The target was the bacterial tRNA threonylcarbamoyladenosine biosynthesis protein TsaE.

Target sequence: MHIFLPDEAATIALAQKLAARARAGDVLLLCGSLGAGKTSFARAFIRALTGEPDLTVPSPTFTLVQQYETNTLTIWHYDLWRLQDHHALEELGWDEALEGIVIVEWPDRLGPLTPRHALRLSFSHDGTGRSAELDEDLP

Starting minibinder: PSARERALFALLRELFAAQDVDGALYERIRQELLRELDVNPDPDGLYSVENARKIREFQLAFDRGEGEEKRLRRALGQ

Here is the predicted structure of the unmutated complex.
């Protein structure tokens, strides 16, 4: 499924739509180059899930992972750009994260740990806006 | 975590949240924080298993300290 995102409001709307259907055990894989919209999507998605529209959601490029709590589950936001070895994911709580909702930037670094049930979103630049390619259709 | 470690990490978070990220400044602060944490440098700027563990332990301690501060402020009526 291909989606044109003319501006940030469109990215927020997509994130809100996906957040509304998200459940524990879900994994989102965010692909694309630097500046393609991955972190903007992740921020909007986490804000929608937590119900906190002003929540600060930086990409965890230094820490590799950041956790967010709702009343019912934990949201795990990974940025694996600097990950050398996928075995480090055990130190970053990967097994526990899979019980909640997981968002992964730079998911190629997962290698053999890549969940088969994950939803892949591939962001790209598209003129003055962005585009997202999803590996499933939205209702 | 030391006061210096906390200050450097808070700066990294603020710099990354800014719309116009100064990549060179971010990298200098990141390198300084790694040095303070005694995290061994690697040639590609990538994190080994040991380094990821050290950084994770730091983050958990930092987040725990923020949670304790919020509880204290609430208890003091702030």
């Amino acid at each position: 499924m291909h989606i044109f995102l003319p501006d940030e409001a469109a990215t927020i709307a997509l994130a809100q739509k996906l957040a509304a259907r998200a459940r524990a055990g879900d994994v989102l894989l965010l692909c694309g180059s630097l500046g393609a919209g991955k972190t903007s999507f992740a921020r909007a998605f986490i804000r929608a899930l937590t119900g906190e529209p002003d929540l600060t959601v930086p990409s965890p490029t230094f820490t590799l992972v950041q956790q967010y709590e709702t009343n019912t589950l934990t949201i795990w936001h990974y940025d694996l750009w600097r990950l050398q070895d996928h075995h480090a994911l055990e130190e970053l709580g990967w097994d526990e994260a899979l019980e909640g909702i997981v968002i992964v930037e730079w998911p190629d670094r997962l290698g053999p740990l890549t969940p088969r049930h994950a939803l892949r979103l591939s962001f790209s630049h598209d003129g003055t806006g962005r585009s997202a390619e999803l590996d499933e259709d939205l209702p | 975590p030391s006061a210096r470690e906390r200050a450097l990490f808070a700066l990294l978070r603020e710099l990354f949240a800014a719309q116009d990220v100064d990549g060179a400044l971010y990298e200098r602060i990141r390198q300084e924080l790694l040095r303070e944490l005694d995290v061994n440098p690697d040639p590609d700027g990538l994190y080994s298993v040991e380094n990821a563990r050290k950084i994770r332990e730091f983050q958990l301690a930092f987040d725990r300290g923020e949670g304790e501060e919020k509880r204290l402020r609430r208890a003091l009526g702030q």

All structures and outcomes below were predicted by computation, and none was confirmed by experiment.

The first mutant, Y26F, altered a tyrosine in the binder's second helix that hydrogen-bonded to the target's Thr61. It was predicted to bind far less well than the starting design, which remained the incumbent. The mutant could not be placed on the target with confidence. Phenylalanine is tyrosine without the hydroxyl, so the bond to Thr61 was probably an important anchor.

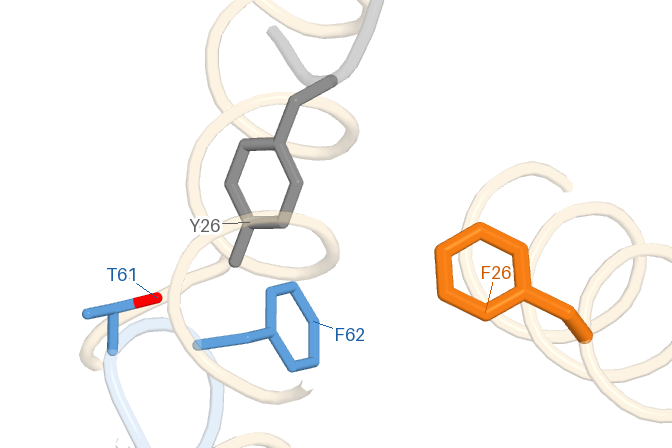
Y26F, laid onto the earlier design's pose, is shown near Thr61 and Phe62, with the old side chain in gray, the new one in orange and target residues in blue. In every panel, a dashed line is a polar contact in that particular model; the discussion ignores those that don't recur across predictions.

L12F replaced a leucine in the first helix that rested against the target's Phe62. There was reason to expect weaker binding, and the mutation was dropped. The new ring still reached Phe62, but the binder's Phe16 lost touch with the target's Ser59. Several binder side chains already surrounded Phe62, and a bulkier one may have crowded them.

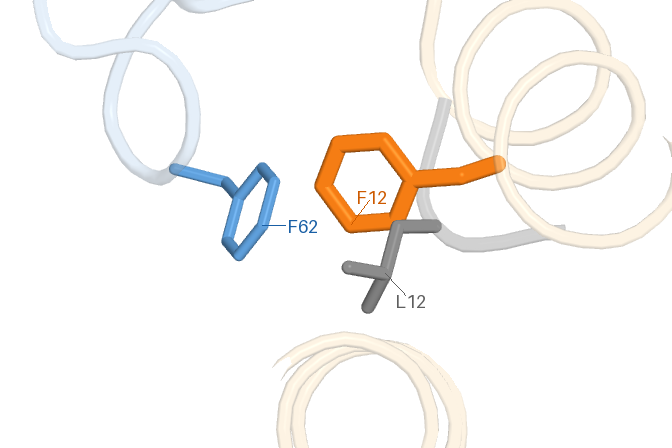
L12F is shown beside the target's Phe62.

F16Y added a hydroxyl to a first-helix ring that lay along the target's Pro58, Ser59 and Thr61. In the prediction, this mutant bound about as strongly as the incumbent, and it was not adopted. Tyr16 hydrogen-bonded to the backbone of Ser59 and stayed against Pro58, but it left Thr61, and the salt bridge from the binder's Glu27 to the target's Arg82 disappeared. Gains and losses may have cancelled.

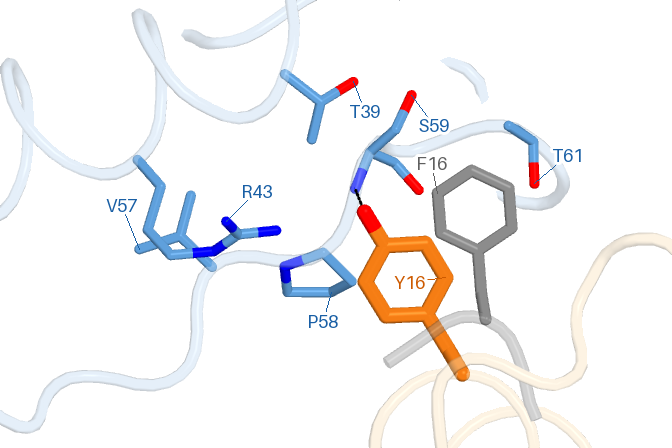
F16Y is shown with target residues including Pro58, Ser59 and Thr61.

R56F+D63S changed two residues of the third helix. Arg56 lay against the target's Val65 and Leu92 and hydrogen-bonded to Gln67, while Asp63 only grazed Gln66. With these mutations, predicted binding was greatly diminished, and the incumbent stood. No reliable complex emerged. Arginine offers both a flexible hydrocarbon stretch and a polar tip, which a rigid ring cannot reproduce, so R56F was the likelier cause, although it was not tested alone.

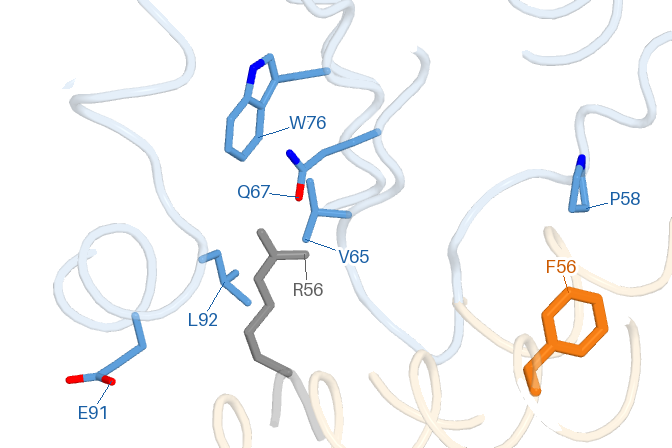
R56F, laid onto the earlier design's pose, is shown with target residues including Val65, Gln67 and Leu92.

A52V enlarged a third-helix alanine that only brushed the target's Leu64, Ala88 and Leu92. The binder carrying it was predicted to outperform the incumbent and took its place. Val52 settled against those same residues, apparently filling a hydrophobic hollow that alanine had left partly empty. The gain came despite looser ties to the target's Arg82, which lost its salt bridge with the binder's Glu27 and its contact with Arg30.

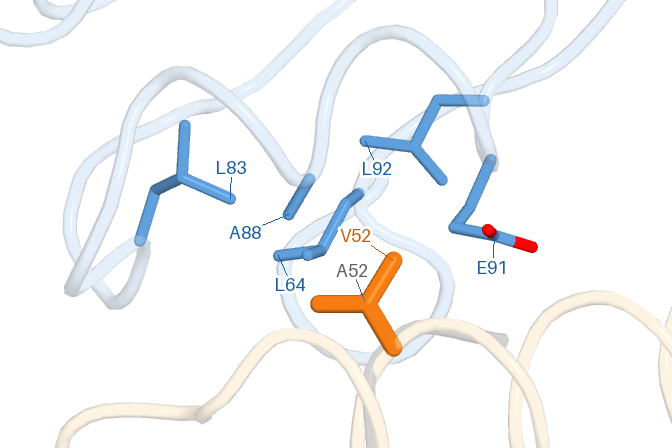
A52V is shown among target residues including Leu64, Ala88 and Leu92.

V52F put an aromatic ring in place of the new valine, amid the target's Leu64, Ala88 and Leu92. Binding was expected to be much weaker, so valine stayed. Phe52 kept Leu64 and Leu92, left Ala88, and reached Thr63, Arg82 and Leu83 of the target. Some contacts formed elsewhere, but the binder's Tyr26 lost its bond to Thr61, Tyr47 parted from Leu64, and Val49 from Asp85. The ring probably overfilled the hollow and displaced its neighbours.

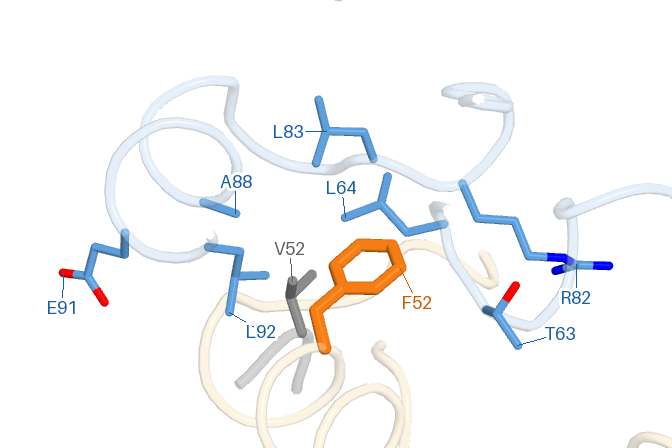
V52F is shown among target residues including Leu64, Arg82, Leu83, Ala88 and Leu92.

E27G removed a second-helix side chain that by now made only glancing contact with the target's Arg82. The modelled mutant seemed to bind about as strongly as the incumbent and was not carried forward. Gly27 had no lasting contact with the target. The glutamate apparently contributed little here, consistent with the way its salt bridge had come and gone.

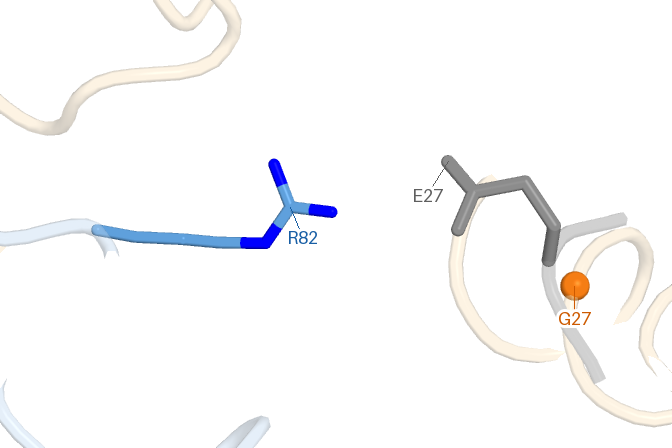
E27G is shown near the target's Arg82.

R53H+Q59Y changed two polar residues of the third helix. Arg53 lay against the target's Glu91 and formed a salt bridge with it, while Gln59 touched Thr63 and hydrogen-bonded to the backbone of Val65. In the presence of both mutations, computed binding fell sharply, and the pair was discarded. The binder's placement became uncertain. Histidine is shorter than arginine and mostly uncharged, and tyrosine is a bulky substitute for an amide fitted against a strand, so either could have been responsible.

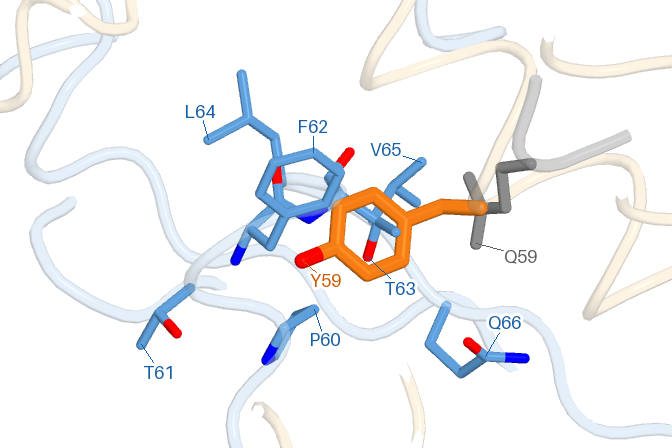
Q59Y, laid onto the earlier design's pose, is shown with target residues including Thr63, Val65 and Gln66.

F16L+I55H replaced Phe16, which touched the target's Pro58 and Ser59, and the third helix's Ile55, which touched Phe62 and Thr63. This binder was predicted to underperform the incumbent by a wide margin and was set aside. It yielded no trustworthy arrangement on the target. A polar imidazole may have suited the hydrophobic surroundings of Phe62 poorly, but its effect could not be separated from that of F16L.

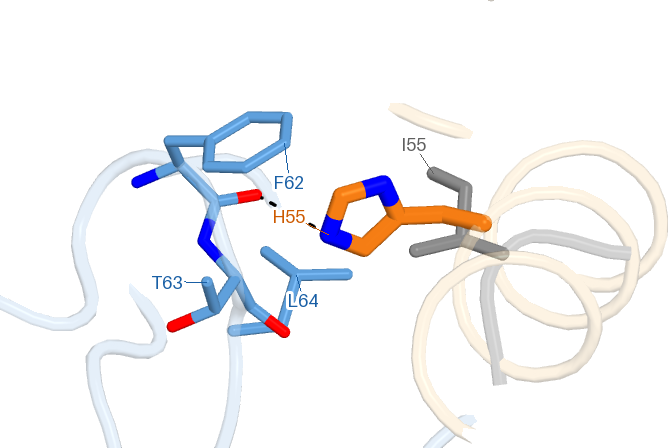
I55H is shown beside the target's Phe62, Thr63 and Leu64.

Y47P fell in the loop between the second and third helices. The side chain of Tyr47 leaned on the target's Leu64 and Arg82, and its backbone hydrogen-bonded to the backbones of Arg82 and Gln84. The prediction gave reason to expect much weaker binding, and tyrosine was retained. No dependable binding geometry was found. Proline lacks an amide hydrogen and restricts the chain, so it probably broke the backbone pairing.

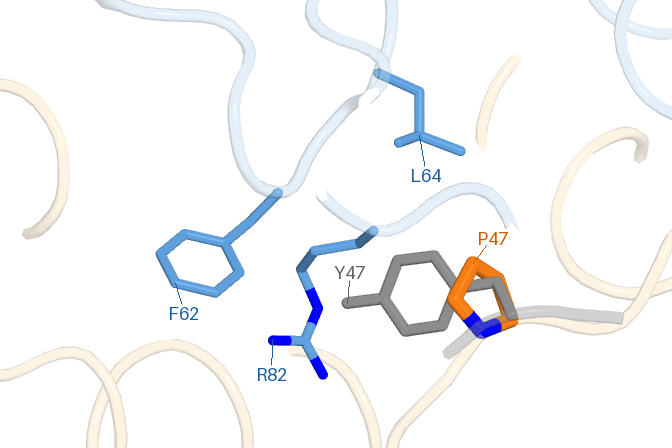
Y47P is shown with the target's Phe62, Leu64 and Arg82.

F16Q exchanged the ring beside the target's Pro58 and Ser59 for a flexible amide. This mutant seemed, as modelled, to bind more strongly than the incumbent, and it became the new one, carrying A52V with it. Gln16 kept the contact with Pro58 and hydrogen-bonded to the backbone of Ser59. Tyrosine had bonded to that backbone without benefit in an earlier background, so the bond alone was unlikely to explain the gain. The slimmer glutamine may have made it with less disturbance.

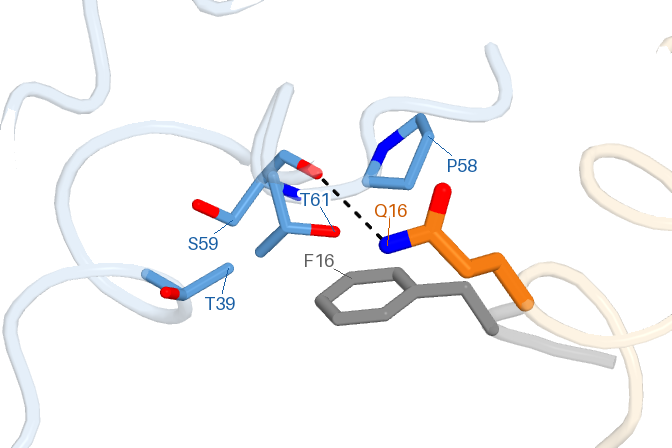
F16Q is shown with the target's Thr39, Pro58, Ser59 and Thr61.

L12F was then tried in this background, where Leu12 still touched the target's Phe62. Predicted binding was again diminished, and leucine stayed. Phe12 maintained the contact and nothing was lost elsewhere, so the contacts did not explain the result. The recurrence suggested a poor fit of the ring itself, whichever residue occupied position 16.

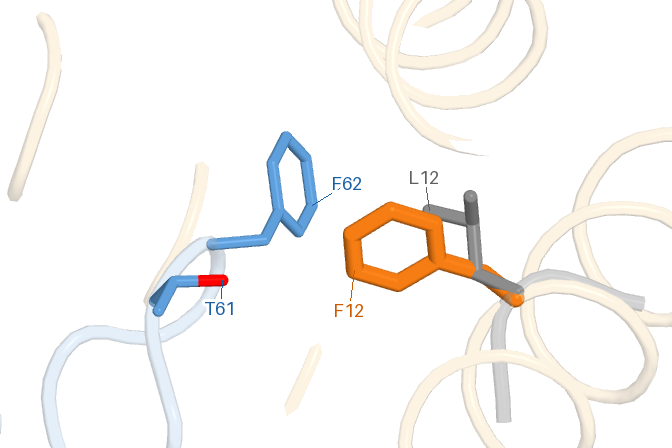
L12F is shown beside the target's Thr61 and Phe62.

L12F+A75L combined the same replacement next to the target's Phe62 with a change at Ala75, a third-helix residue that made no persistent target contact. The double mutant was predicted to underperform the incumbent, and neither mutation was kept. Phe12 still met Phe62, and Leu75 did not engage the target. The result resembled that of L12F alone, with no sign of compensation.

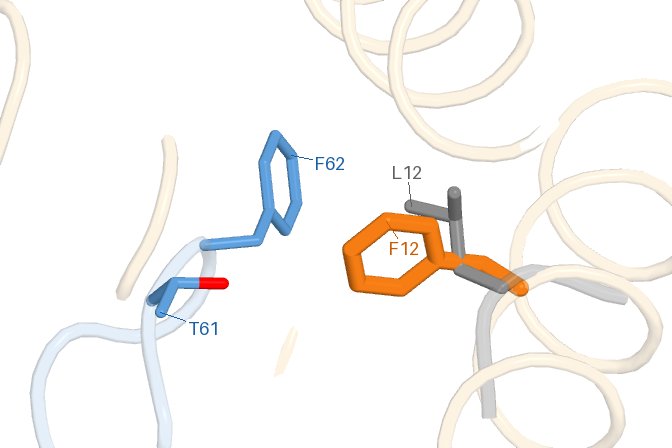
L12F, from the double mutant, is shown with the target's Thr61 and Phe62.

Y47M replaced the loop tyrosine that touched the target's Leu64 and Arg82 and paired with the backbones of Arg82 and Gln84. Binding was expected to be neither stronger nor weaker, and the incumbent remained. Met47 gave up the side-chain contacts but preserved the backbone pairing, while the binder's Arg56 regained contact with Val65. Set beside the proline result, this suggested that the backbone mattered more here than the aromatic ring.

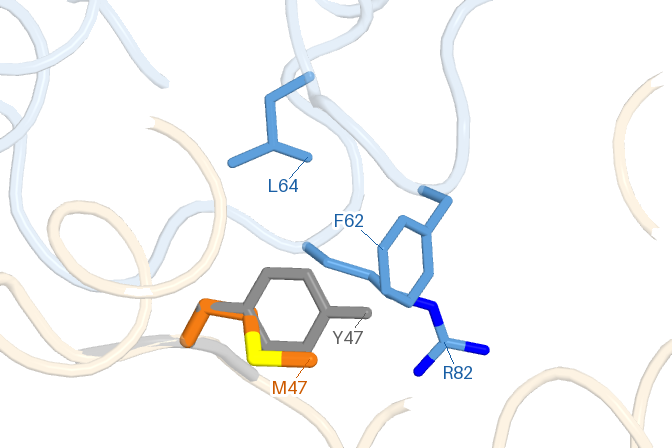
Y47M is shown with the target's Phe62, Leu64 and Arg82.

L12M+R56I altered Leu12, which touched the target's Phe62, and Arg56, which touched Leu92 and hydrogen-bonded to Gln67. In the prediction, the mutant bound far less strongly than the incumbent, and it was rejected. The binder shifted on the target, and neither new side chain held a contact. Its Phe9 also left Phe62 and Thr63, and Gln16 left Pro58. Isoleucine could not supply arginine's hydrogen bond, but the methionine may also have contributed.

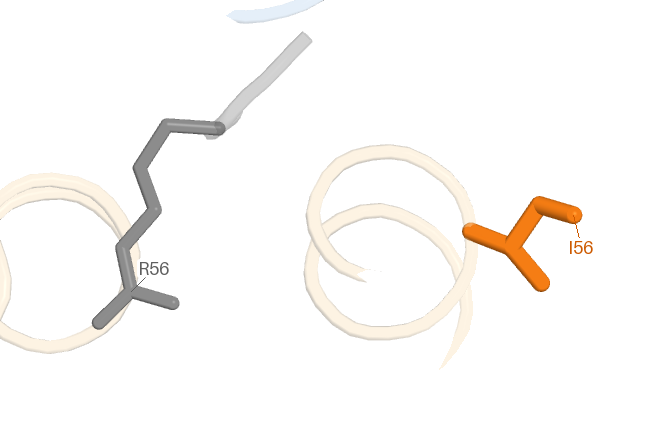
R56I is shown with the old binder laid onto the new pose, and no target residue is close enough to be drawn.

L37K introduced a charge in the second helix, where Leu37 lay against the target's Phe62. With lysine present, computed binding was severely diminished, and the mutation was dropped. Lys37 made no stable contact with the target. The change probably opened the hydrophobic enclosure around Phe62, where a charged group would be costly to bury.

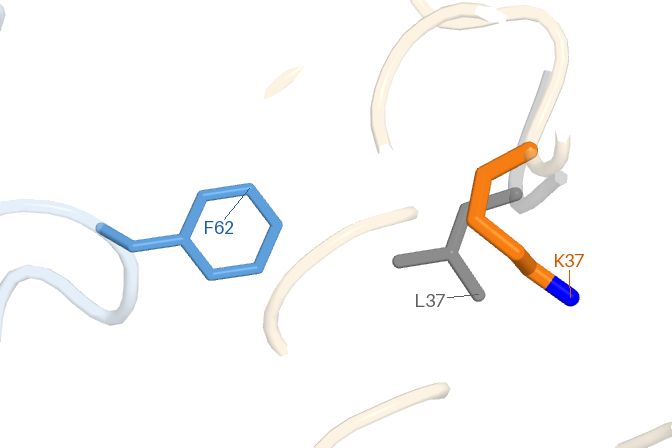
L37K is shown beside the target's Phe62.

Y47L+D63E changed Tyr47, with its side chain on the target's Leu64 and Arg82 and its backbone paired with Arg82 and Gln84, together with Asp63, which no longer held any target contact. The binder carrying both was predicted to outperform the incumbent and replaced it. Leu47 preserved the side-chain contacts and the backbone pairing, Glu63 hydrogen-bonded to the target's Gln66, and the binder's Arg56 touched Val65 again. Glutamate's extra methylene plausibly brought Gln66 within reach, and leucine may have fitted the loop site well, but neither mutation was tested alone.

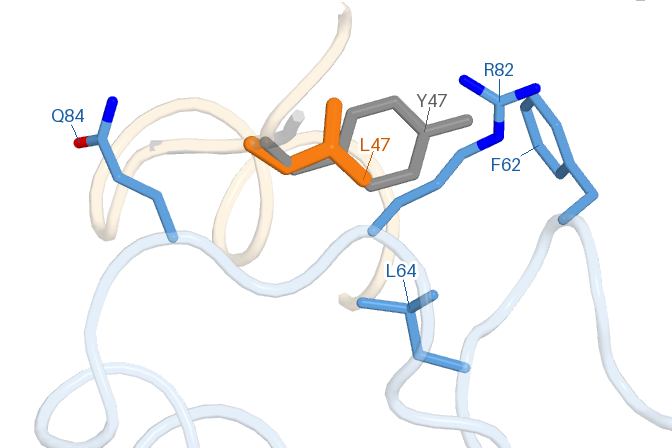
Y47L is shown with the target's Phe62, Leu64, Arg82 and Gln84.

This mutant was the best design overall. It carried F16Q+Y47L+A52V+D63E, had a confidently modelled interface, and was predicted to bind far better than the starting design.

Final sequence: PSARERALFALLRELQAAQDVDGALYERIRQELLRELDVNPDPDGLLSVENVRKIREFQLAFERGEGEEKRLRRALGQ

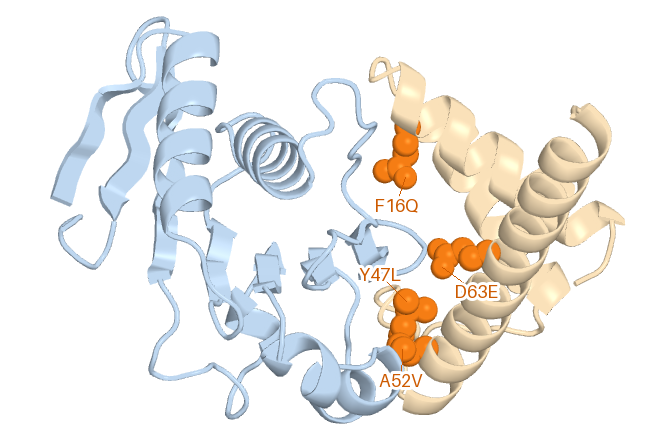
The whole final complex is shown with the target in pale blue, the binder in pale orange and the side chains that differ from the start as orange spheres.

Taken together, the predictions favored a hydrophobic enclosure for the target's Phe62, built from the binder's Phe9, Leu12, Leu33, Leu34, Leu37 and Ile55. They disfavored phenylalanine at position 12 and lysine at 37. For the hollow formed by the target's Leu64, Ala88 and Leu92, they preferred valine at binder position 52, with alanine apparently too small and phenylalanine too large.

Around these hydrophobic sites, the predictions favored well-placed polar groups: the hydroxyl of Tyr26 for the target's Thr61, and glutamine at position 16 for the backbone of Ser59. Binder position 47 called for a backbone able to pair with the target's Arg82 and Gln84, which tyrosine, methionine and leucine allowed and proline probably did not. On the third helix, Arg53, Arg56, Gln59 and Glu63 met the target's Glu91, Gln67, Val65 and Gln66, respectively. Evidence for these came only from paired mutations, but it favored keeping long polar side chains there and avoiding rings or short hydrophobic replacements.